Antibody Fv design against a Caldimicrobium RNA-binding protein

A phenylalanine in a short helical turn, with an aspartate before it and a leucine and a lysine after it, is the landmark of the site on this RNA-binding protein from Caldimicrobium. The sequence used may be a single domain of the protein. Every structure here is a prediction, and every statement about binding rests on a computed assessment of the interface, not on measurement.

Target: MCQAKIWVRVKGEEREVARDITQLEVKGDSLLLKTFFEAPKEIKGRIKEIDFLKGKVIIEADEFPQ

Starting Fv: VH: QVQLQESGPGLVKPSETLSLTCTVSGGSINSVFYDWGWIRQPPGKGLEWIGSISHNGRAYYNPSLKSRVTISVDTSKNQFSLKMNSMTAADTAVYYCARGSLSIDPKGVIELPFFFDYWGQGTLVTVSS VL: QSALTQPPSVSGAPGQRVAISCTGSSANIGATGYVHWYQQLPRTAPKLLIYGNSKRASGVPDRFSGSQSGTSASLVITGLQPEDEADYFCQSIDDSLSAYVFGTGTKVTVL

Predicted starting complex, target first:
Amino acid sequence: MCQAKIWVRVKGEEREVARDITQLEVKGDSLLLKTFFEAPKEIKGRIKEIDFLKGKVIIEADEFPQ
Amino acid sequence: QVQLQESGPGLVKPSETLSLTCTVSGGSINSVFYDWGWIRQPPGKGLEWIGSISHNGRAYYNPSLKSRVTISVDTSKNQFSLKMNSMTAADTAVYYCARGSLSIDPKGVIELPFFFDYWGQGTLVTVSS
Amino acid sequence: QSALTQPPSVSGAPGQRVAISCTGSSANIGATGYVHWYQQLPRTAPKLLIYGNSKRASGVPDRFSGSQSGTSASLVITGLQPEDEADYFCQSIDDSLSAYVFGTGTKVTVL
């Protein structure tokens, strides 16, 4: 099953913050990340880049999520 | 309505370089939600992905062709291009440009299956002396 | 081997059901879990038919359906019509190659 890896970029630094993401919901300046197995996770930021072959989504944000 | 149109020569001599351009209309090539691909089809045969490029210029290539293929994007002209070196008769094919996309519904929900949703009409390139 | 395997041809009479298999591997269909299908009418460009295994593209009649299981996928056409005579290609991503891969193609003939 193809599942996305979510990375957050803050001032040029990138960190992987989620994987196994099957859906993304864009809500203004936030994203709701959905998996098969867990409750949805919210990240403040905007989608900046998608690597279609590697299934990698880069979100640009002001701070890393906790 | 997004439309893609290939342009370039229909005849290329052996060992020379193919150069094709795809012009995109009805939508911007400068979008994070799409990549832009070249796919070819030899007459009577199947489809072969050549390579794709993102809006920011990051290109990805079929490993079997990588050594002789270059794809570029010009966002100011809303175009992307293919160069393929060292053409042989085996490279005779219809060359298509296509938009690679993901699914987004009206509520803003994005599903990440990656498919080619719009295709150009194709241009036949014959490699012959 | 760089392609997903499809039968070269299938045929049926109008109104019948035909199925087209698409066989991949653990490196592509088995890894990504997604298969897309394209219809190519004679002398035309391919057109998206089914995406995300089973979702029909806009304007595609409900007699077209798709499914995926394990390393394989299937496109089914029920109520076969003369206009369905075309070539059909599946497509996935191969993780080991970092590449889009197409199936070998299936010609559907309406008898």

Numbering runs sequentially along each chain and follows no antibody scheme. Binder residues are marked VH or VL, and unmarked residues belong to the target.

In the starting model, CDR-H1, CDR-H2, CDR-L3 and part of CDR-H3 surround the stretch from Ile47 through Phe52 and Leu53. CDR-H3 also pairs backbone to backbone with the strand carrying Leu24 and Val26, while CDR-L1 meets Cys2 near the N-terminus. Each candidate is made from the incumbent, the best design up to that point, and is compared with it.

Candidate 1. VL S98T, in CDR-L3, is predicted to boost binding. The serine only grazes Leu53, whereas the threonine rests against Lys54 and hydrogen-bonds to it. Threonine keeps the hydroxyl and adds a methyl branch, which may both orient that hydroxyl and offer some surface to the lysine's long stem. Across the interface, VH Phe33 meets Ile50, and VH Arg58 settles against Asp51 and bonds to the Ile50 backbone, while VL Thr32 eases away from Cys2. This candidate becomes the incumbent.

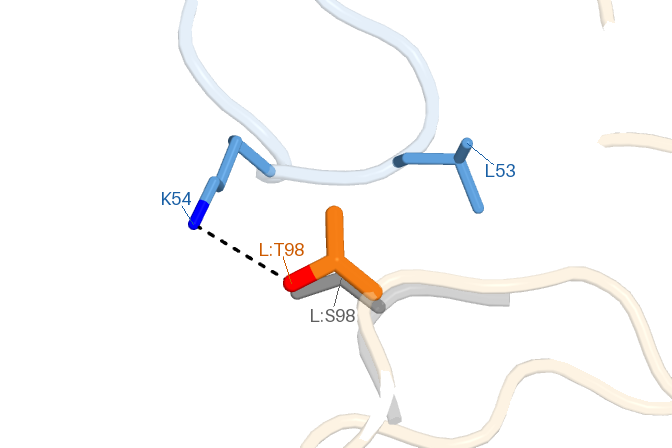
VL S98T beside Leu53 and Lys54, with the old side chain in gray, the new one in orange and target residues in blue. Dashes in these pictures mark polar contacts in a single prediction; the text goes by what most predictions agree on, which may be fewer bonds.

Candidate 2. With VH Y60L, in CDR-H2, the Fv is predicted to bind worse. The tyrosine lies across Asp51, Leu53 and Lys54 and hydrogen-bonds to Asp51. Leucine keeps only the Leu53 contact, and nearby VH Arg58 loses its bond to the Ile50 backbone and its close fit against Glu49. This partly polar surface seems to suit a broad ring with a hydroxyl better than a purely aliphatic side chain. The incumbent stays.

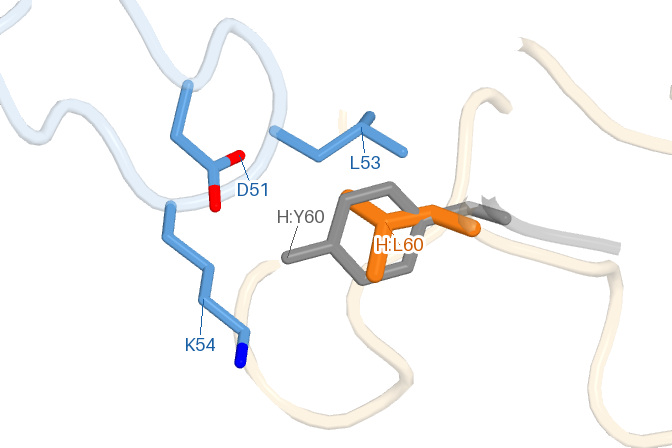
VH Y60L with Asp51, Leu53 and Lys54.

Candidate 3. VL T32M in CDR-L1 and VL A99V in CDR-L3 together are predicted to diminish binding. The methionine sits against Cys2, which the threonine only brushes, and the valine is as marginal to Leu53 as the alanine. VL Thr98 gains contact with Leu53, but VH Arg58 loosens from Glu49 and Asp51 and gives up its bond to the Ile50 backbone. That loosening may outweigh the added nonpolar contact, though it cannot be assigned to either change. Both are dropped.

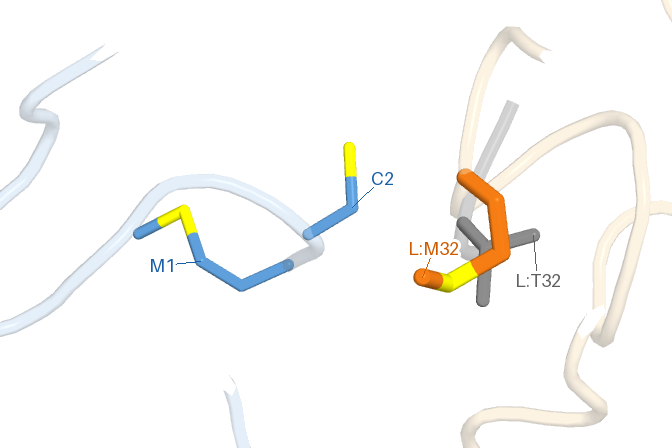
VL T32M with Met1 and Cys2.

Candidate 4. VL Y100R, in CDR-L3, is predicted to bind far worse. The tyrosine helps enclose Leu53, along with VL Ile93 and framework residue VH Trp49. With arginine the complex has no reliable predicted arrangement, so there are no new contacts to read. A likely reason is that a flexible, charged side chain makes a poor wall for a hydrophobic pocket. The tyrosine is kept.

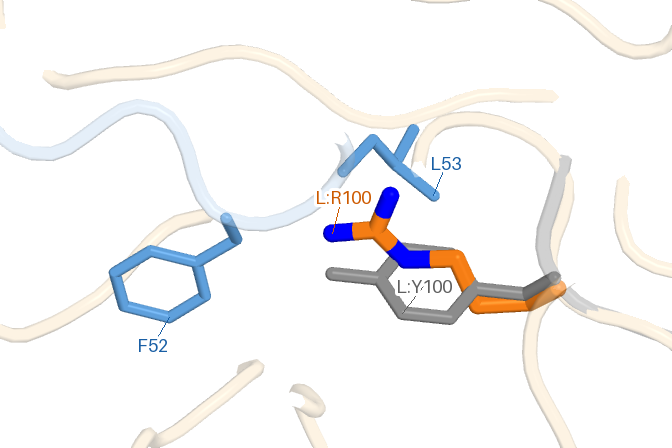
VL Y100R, laid onto the incumbent's pose, with Phe52 and Leu53.

Candidate 5. Predicted binding is worse with VH F114M, in CDR-H3. The phenylalanine spans Ile50 and Phe52, while methionine reaches only Phe52. VH Phe33 also leaves Ile50, and the hydrogen bonds from VH Arg58 to the Ile50 backbone and from VH Tyr60 to Asp51 disappear. Both side chains are hydrophobic, so the difference probably lies in shape, with a flat, rigid ring covering this patch more fully than a thin chain. The incumbent is unchanged.

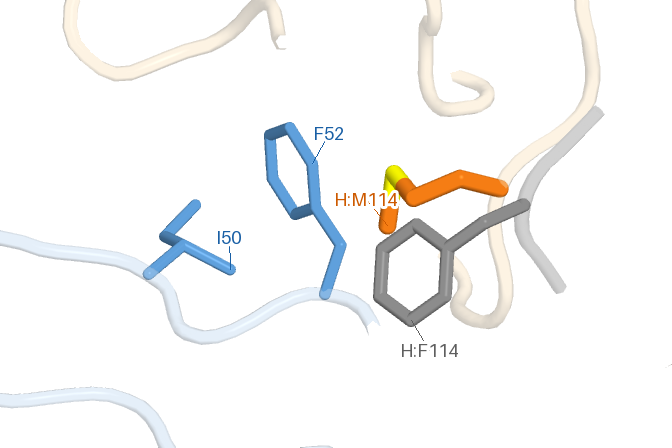
VH F114M with Ile50 and Phe52.

Candidate 6. VH D35E in CDR-H1, combined with VL A31Y in CDR-L1, is predicted to bind better. Glutamate keeps the aspartate's contact with Phe52 but brings its negative charge close to Asp51, which would normally be a liability. The tyrosine only skims Met1 and Lys5, little more than the alanine's slight contact with Met1, and VL Thr98 now leans on Leu53. These contacts do not clearly explain the gain, and this comparison cannot divide the credit. Both changes enter the new incumbent.

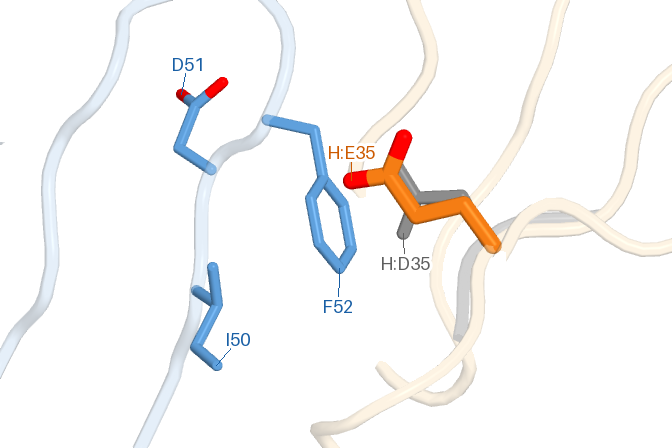
VH D35E with Ile50, Asp51 and Phe52.

Candidate 7. The pair VL G30W in CDR-L1 and VL T98Y in CDR-L3 is predicted to diminish binding. The glycine has no lasting contact with the target, and tryptophan achieves only a glancing one with Met1. Tyrosine at VL 98 still lies against Lys54 but lacks the threonine's hydrogen bond to it and its contact with Leu53. Losing these is a plausible cause, although replacing a loop glycine could carry its own cost. Neither change is kept.

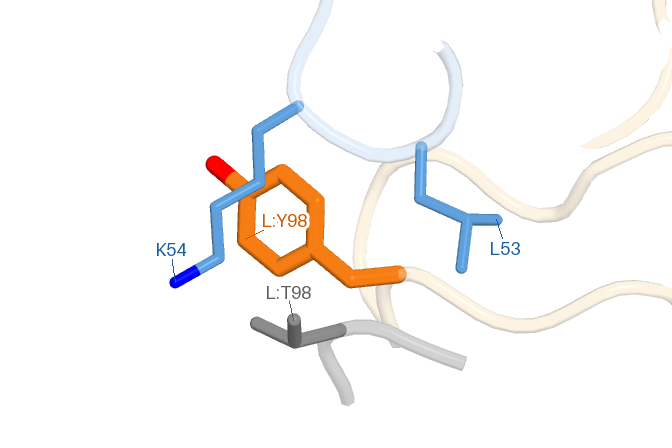
VL T98Y with Leu53 and Lys54.

Candidate 8. Given VH R58S in CDR-H2 and VH L102I in CDR-H3, the Fv is predicted to bind worse. The arginine forms salt bridges with Glu49 and Asp51 and bonds to the Ile50 backbone, whereas the short, neutral serine hardly reaches Glu49. At VH 102, isoleucine contacts Phe52 as leucine does. New contacts from VH Val32 and VH Leu112 do not make up the difference. Removing a positive charge from this acidic patch is the likelier cause, but the changes are not tested separately. The incumbent holds.

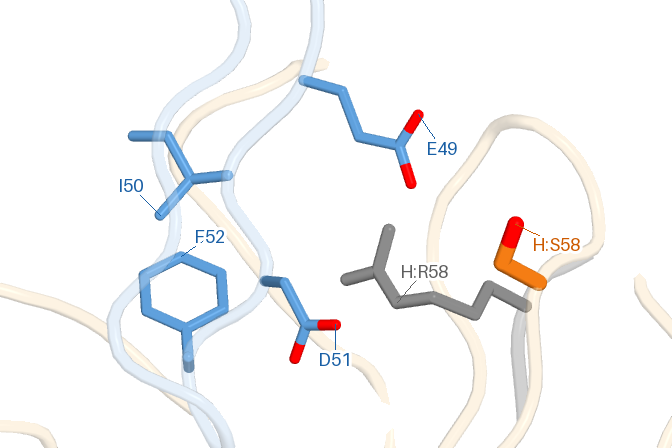
VH R58S with Glu49, Ile50, Asp51 and Phe52.

Candidate 9. VH I110Y, in CDR-H3, is predicted to diminish binding sharply. The tyrosine preserves the backbone hydrogen bond and side-chain contact with Leu24, and extends to Val26. VH Val32 and VH Leu112 also gain contacts, but VH Arg58 loses its close fit against Glu49 and Asp51 and its bond to the Ile50 backbone. The larger ring may shift the way the Fv sits, though the contacts account poorly for so large a drop. Isoleucine stays.

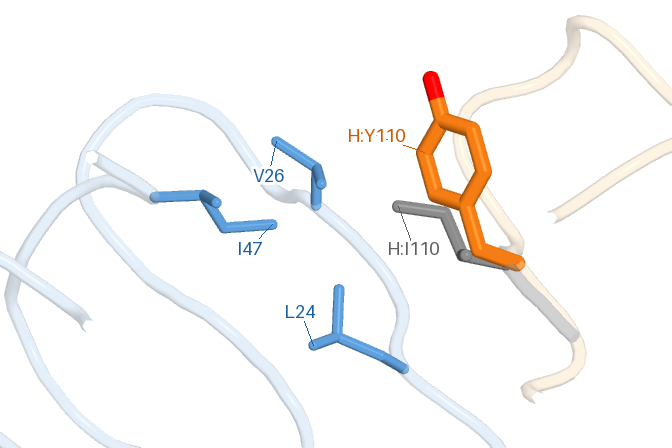
VH I110Y with Leu24, Val26 and Ile47.

Candidate 10. VH E111L in CDR-H3 with VL Y100A in CDR-L3 is predicted to bind far worse. In the incumbent, the glutamate lies against Gln23 and hydrogen-bonds to it, and the tyrosine borders Leu53. The candidate yields no dependable model of the complex. Because candidate 4 behaves likewise, losing the ring at VL 100 may be enough to explain this, and the effect of the leucine remains unknown. Both changes are set aside.

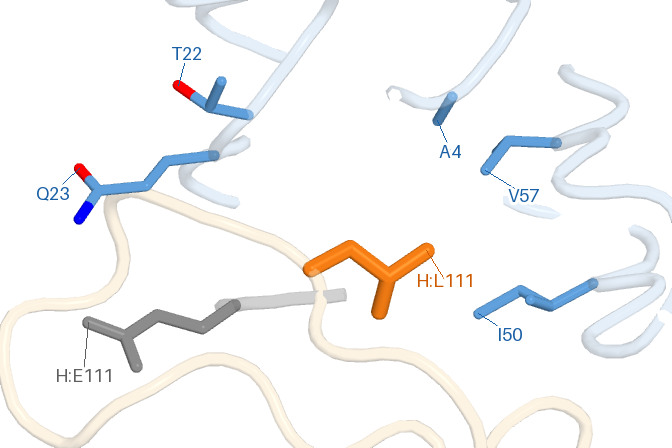
VH E111L, laid onto the incumbent's pose, with Ala4, Thr22, Gln23, Ile50 and Val57.

Candidate 11. VH Y60D, in CDR-H2, is predicted to diminish binding. Aspartate still touches Leu53 and forms a salt bridge with Lys54, but it replaces the tyrosine's hydrogen bond to Asp51 with a nearby like charge. VH Glu111 also parts from Gln23, and VL Thr98 from Leu53. Taken with candidate 2, this suggests that neither a nonpolar nor an acidic side chain matches the tyrosine's combination of breadth and hydrogen bonding. The incumbent remains.

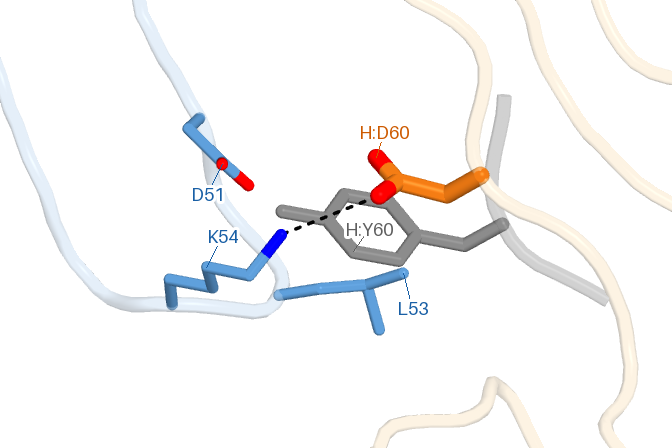
VH Y60D with Asp51, Leu53 and Lys54.

Candidate 12. VL Y31V, in CDR-L1, leaves predicted binding about the same. The tyrosine skims Met1 and Lys5, and the valine skims Met1 alone. Such light contact at the rim appears to count for little, which casts doubt on the tyrosine's part in candidate 6. The change is not adopted.

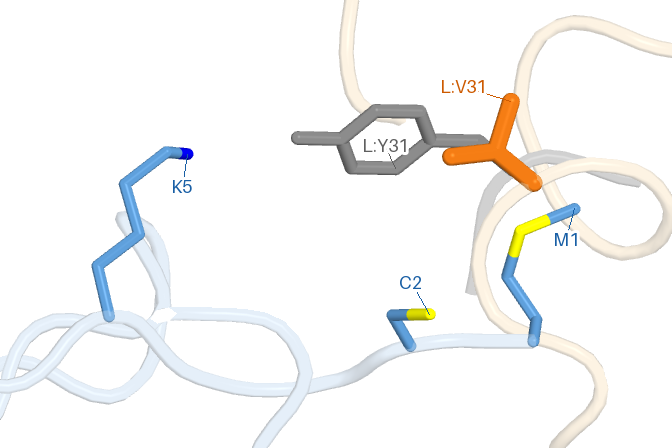
VL Y31V with Met1, Cys2 and Lys5.

Candidate 13. Reverting CDR-H1 with VH E35D is predicted to diminish binding. Aspartate still contacts Phe52 and avoids the close approach to Asp51, but VL Thr98 loses its contact with Leu53. This isolates one half of candidate 6 and shows that the predictions prefer glutamate despite the neighbouring like charge. Its extra methylene may allow a better fit around Phe52. The incumbent keeps its glutamate.

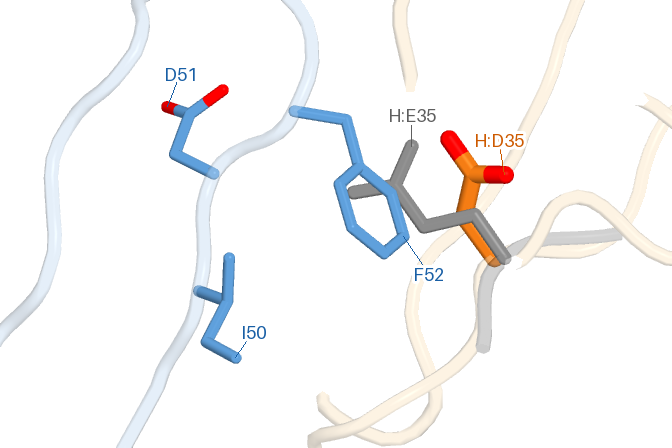
VH E35D with Ile50, Asp51 and Phe52.

Candidate 14. With VH F33Y, in CDR-H1, the Fv is predicted to bind about as well as before. Either ring rests on Ile50, and the added hydroxyl finds no hydrogen-bond partner on the target. VH Val32 picks up Ile47 without evident benefit. The shared aromatic ring seems to supply what this position contributes, and the incumbent stands.

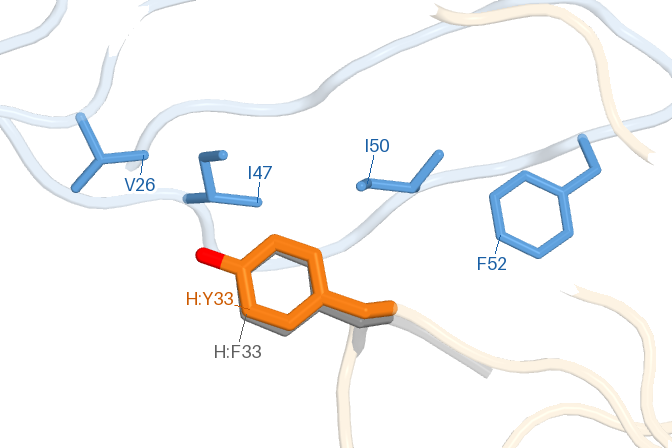
VH F33Y with Val26, Ile47, Ile50 and Phe52.

Candidate 15. VH P113I, in CDR-H3, is predicted to boost binding. Neither side chain keeps up a contact with the target, so the effect is presumably indirect. Next door, VH Leu112 now reaches Leu24 and Val57, and VH Glu35 forms a hydrogen bond to the Phe52 backbone, while VH Glu111 loses its bond to Gln23. Proline restricts the backbone, and replacing it may let the loop seat more closely. This candidate takes over as incumbent.

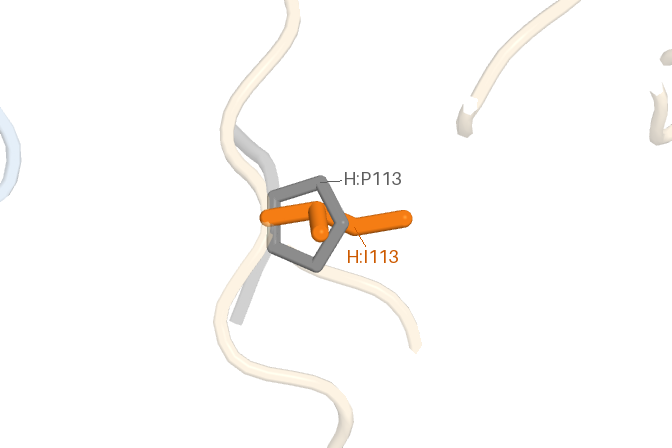
VH P113I, with no target residue near enough to be drawn.

Candidate 16. Predicted binding is essentially unchanged by VL Y31A, in CDR-L1. In the current incumbent the tyrosine lies against Cys2 and shares a backbone hydrogen bond with it, whereas alanine has no persistent contact. As in candidate 12, the ring appears dispensable, so even this closer hold on the N-terminus seems to add little. The incumbent is retained, tyrosine included.

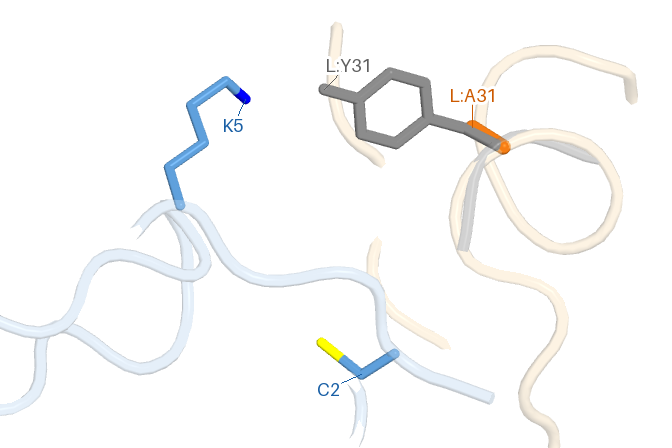
VL Y31A with Cys2 and Lys5.

Candidate 17. VH L102K, in CDR-H3, is predicted to bind worse. The leucine sits against Phe52, while lysine makes no stable contact with the target. VH Tyr60 also slips off Lys54, and the contacts around Cys2 rearrange. A charged side chain probably favors solvent over this aromatic surface, leaving Phe52 less well covered. Leucine is kept.

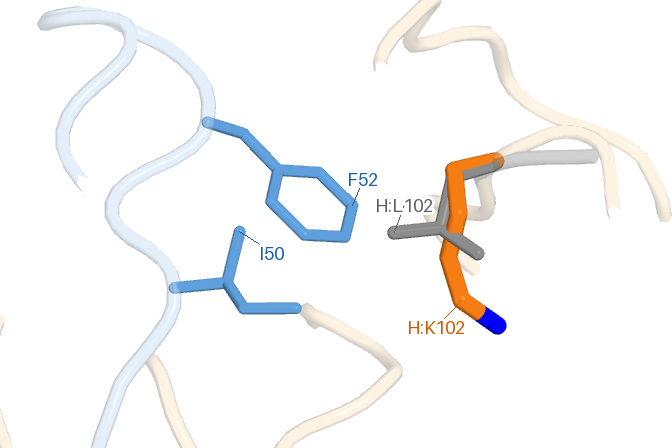
VH L102K with Ile50 and Phe52.

Candidate 18. VH L112P, in CDR-H3, makes little difference to predicted binding. The leucine touches Ala4, Ile21, Leu24 and Val57 and has a backbone hydrogen bond with Thr22. Proline, which has no amide hydrogen, lacks that bond and touches only Ala4 and Thr22, while VL Thr32 gains a backbone bond with Cys2. The contacts do not explain why so much can be lost at no apparent cost, and they caution against crediting VH Leu112 for the gain in candidate 15. The incumbent stays.

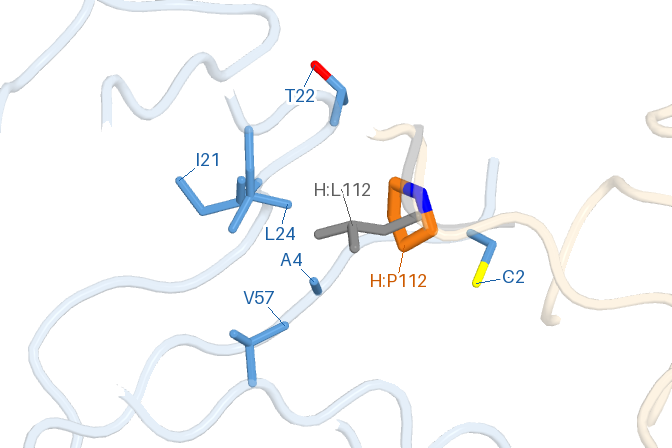
VH L112P with Cys2, Ala4, Ile21, Thr22, Leu24 and Val57.

The best design overall is candidate 15, which carries VH D35E, VH P113I, VL A31Y and VL S98T. It is predicted to bind far better than the starting Fv, and its interface is modelled with confidence.

Final Fv: VH: QVQLQESGPGLVKPSETLSLTCTVSGGSINSVFYEWGWIRQPPGKGLEWIGSISHNGRAYYNPSLKSRVTISVDTSKNQFSLKMNSMTAADTAVYYCARGSLSIDPKGVIELIFFFDYWGQGTLVTVSS VL: QSALTQPPSVSGAPGQRVAISCTGSSANIGYTGYVHWYQQLPRTAPKLLIYGNSKRASGVPDRFSGSQSGTSASLVITGLQPEDEADYFCQSIDDSLTAYVFGTGTKVTVL

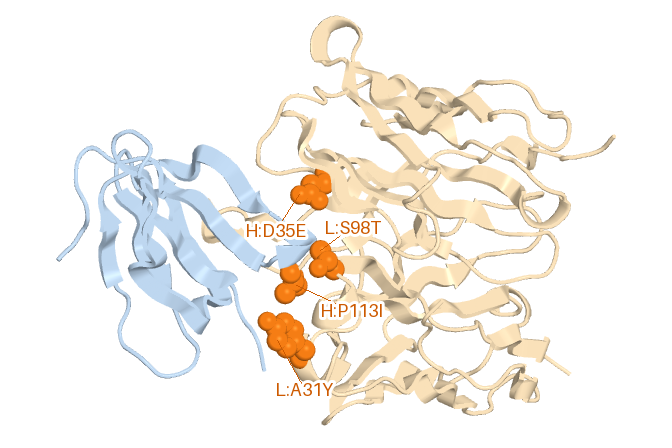
The whole final complex, with the target in pale blue, the binder in pale orange and the side chains that differ from the start as orange spheres.

The predictions favor a binder centred on the stretch from Glu49 to Lys54. Its hydrophobic residues call for nonpolar cover: VH Phe114 across Ile50 and Phe52, VH Leu102 against Phe52, phenylalanine or tyrosine at VH 33 on Ile50, and the ring of VL Tyr100 beside Leu53. Its charged residues are best met by VH Tyr60 bonding to Asp51, the compact hydroxyl side chain of VL Thr98 at Lys54, and probably the positive charge of VH Arg58 between Glu49 and Asp51. At VH 35, glutamate is preferred to the shorter aspartate.

Along the strand at Leu24, the models favor isoleucine over a bulky tyrosine at VH 110, and isoleucine over proline at VH 113. VL 31 and VH 112 tolerate the replacements tried, and extra contact with the N-terminus shows no clear return. The changes to avoid are those that put charge in place of the nonpolar cover on Phe52 or Leu53, remove the rings at VH 60, VH 114 or VL 100, or come with a loosening of VH Arg58 from the acidic patch.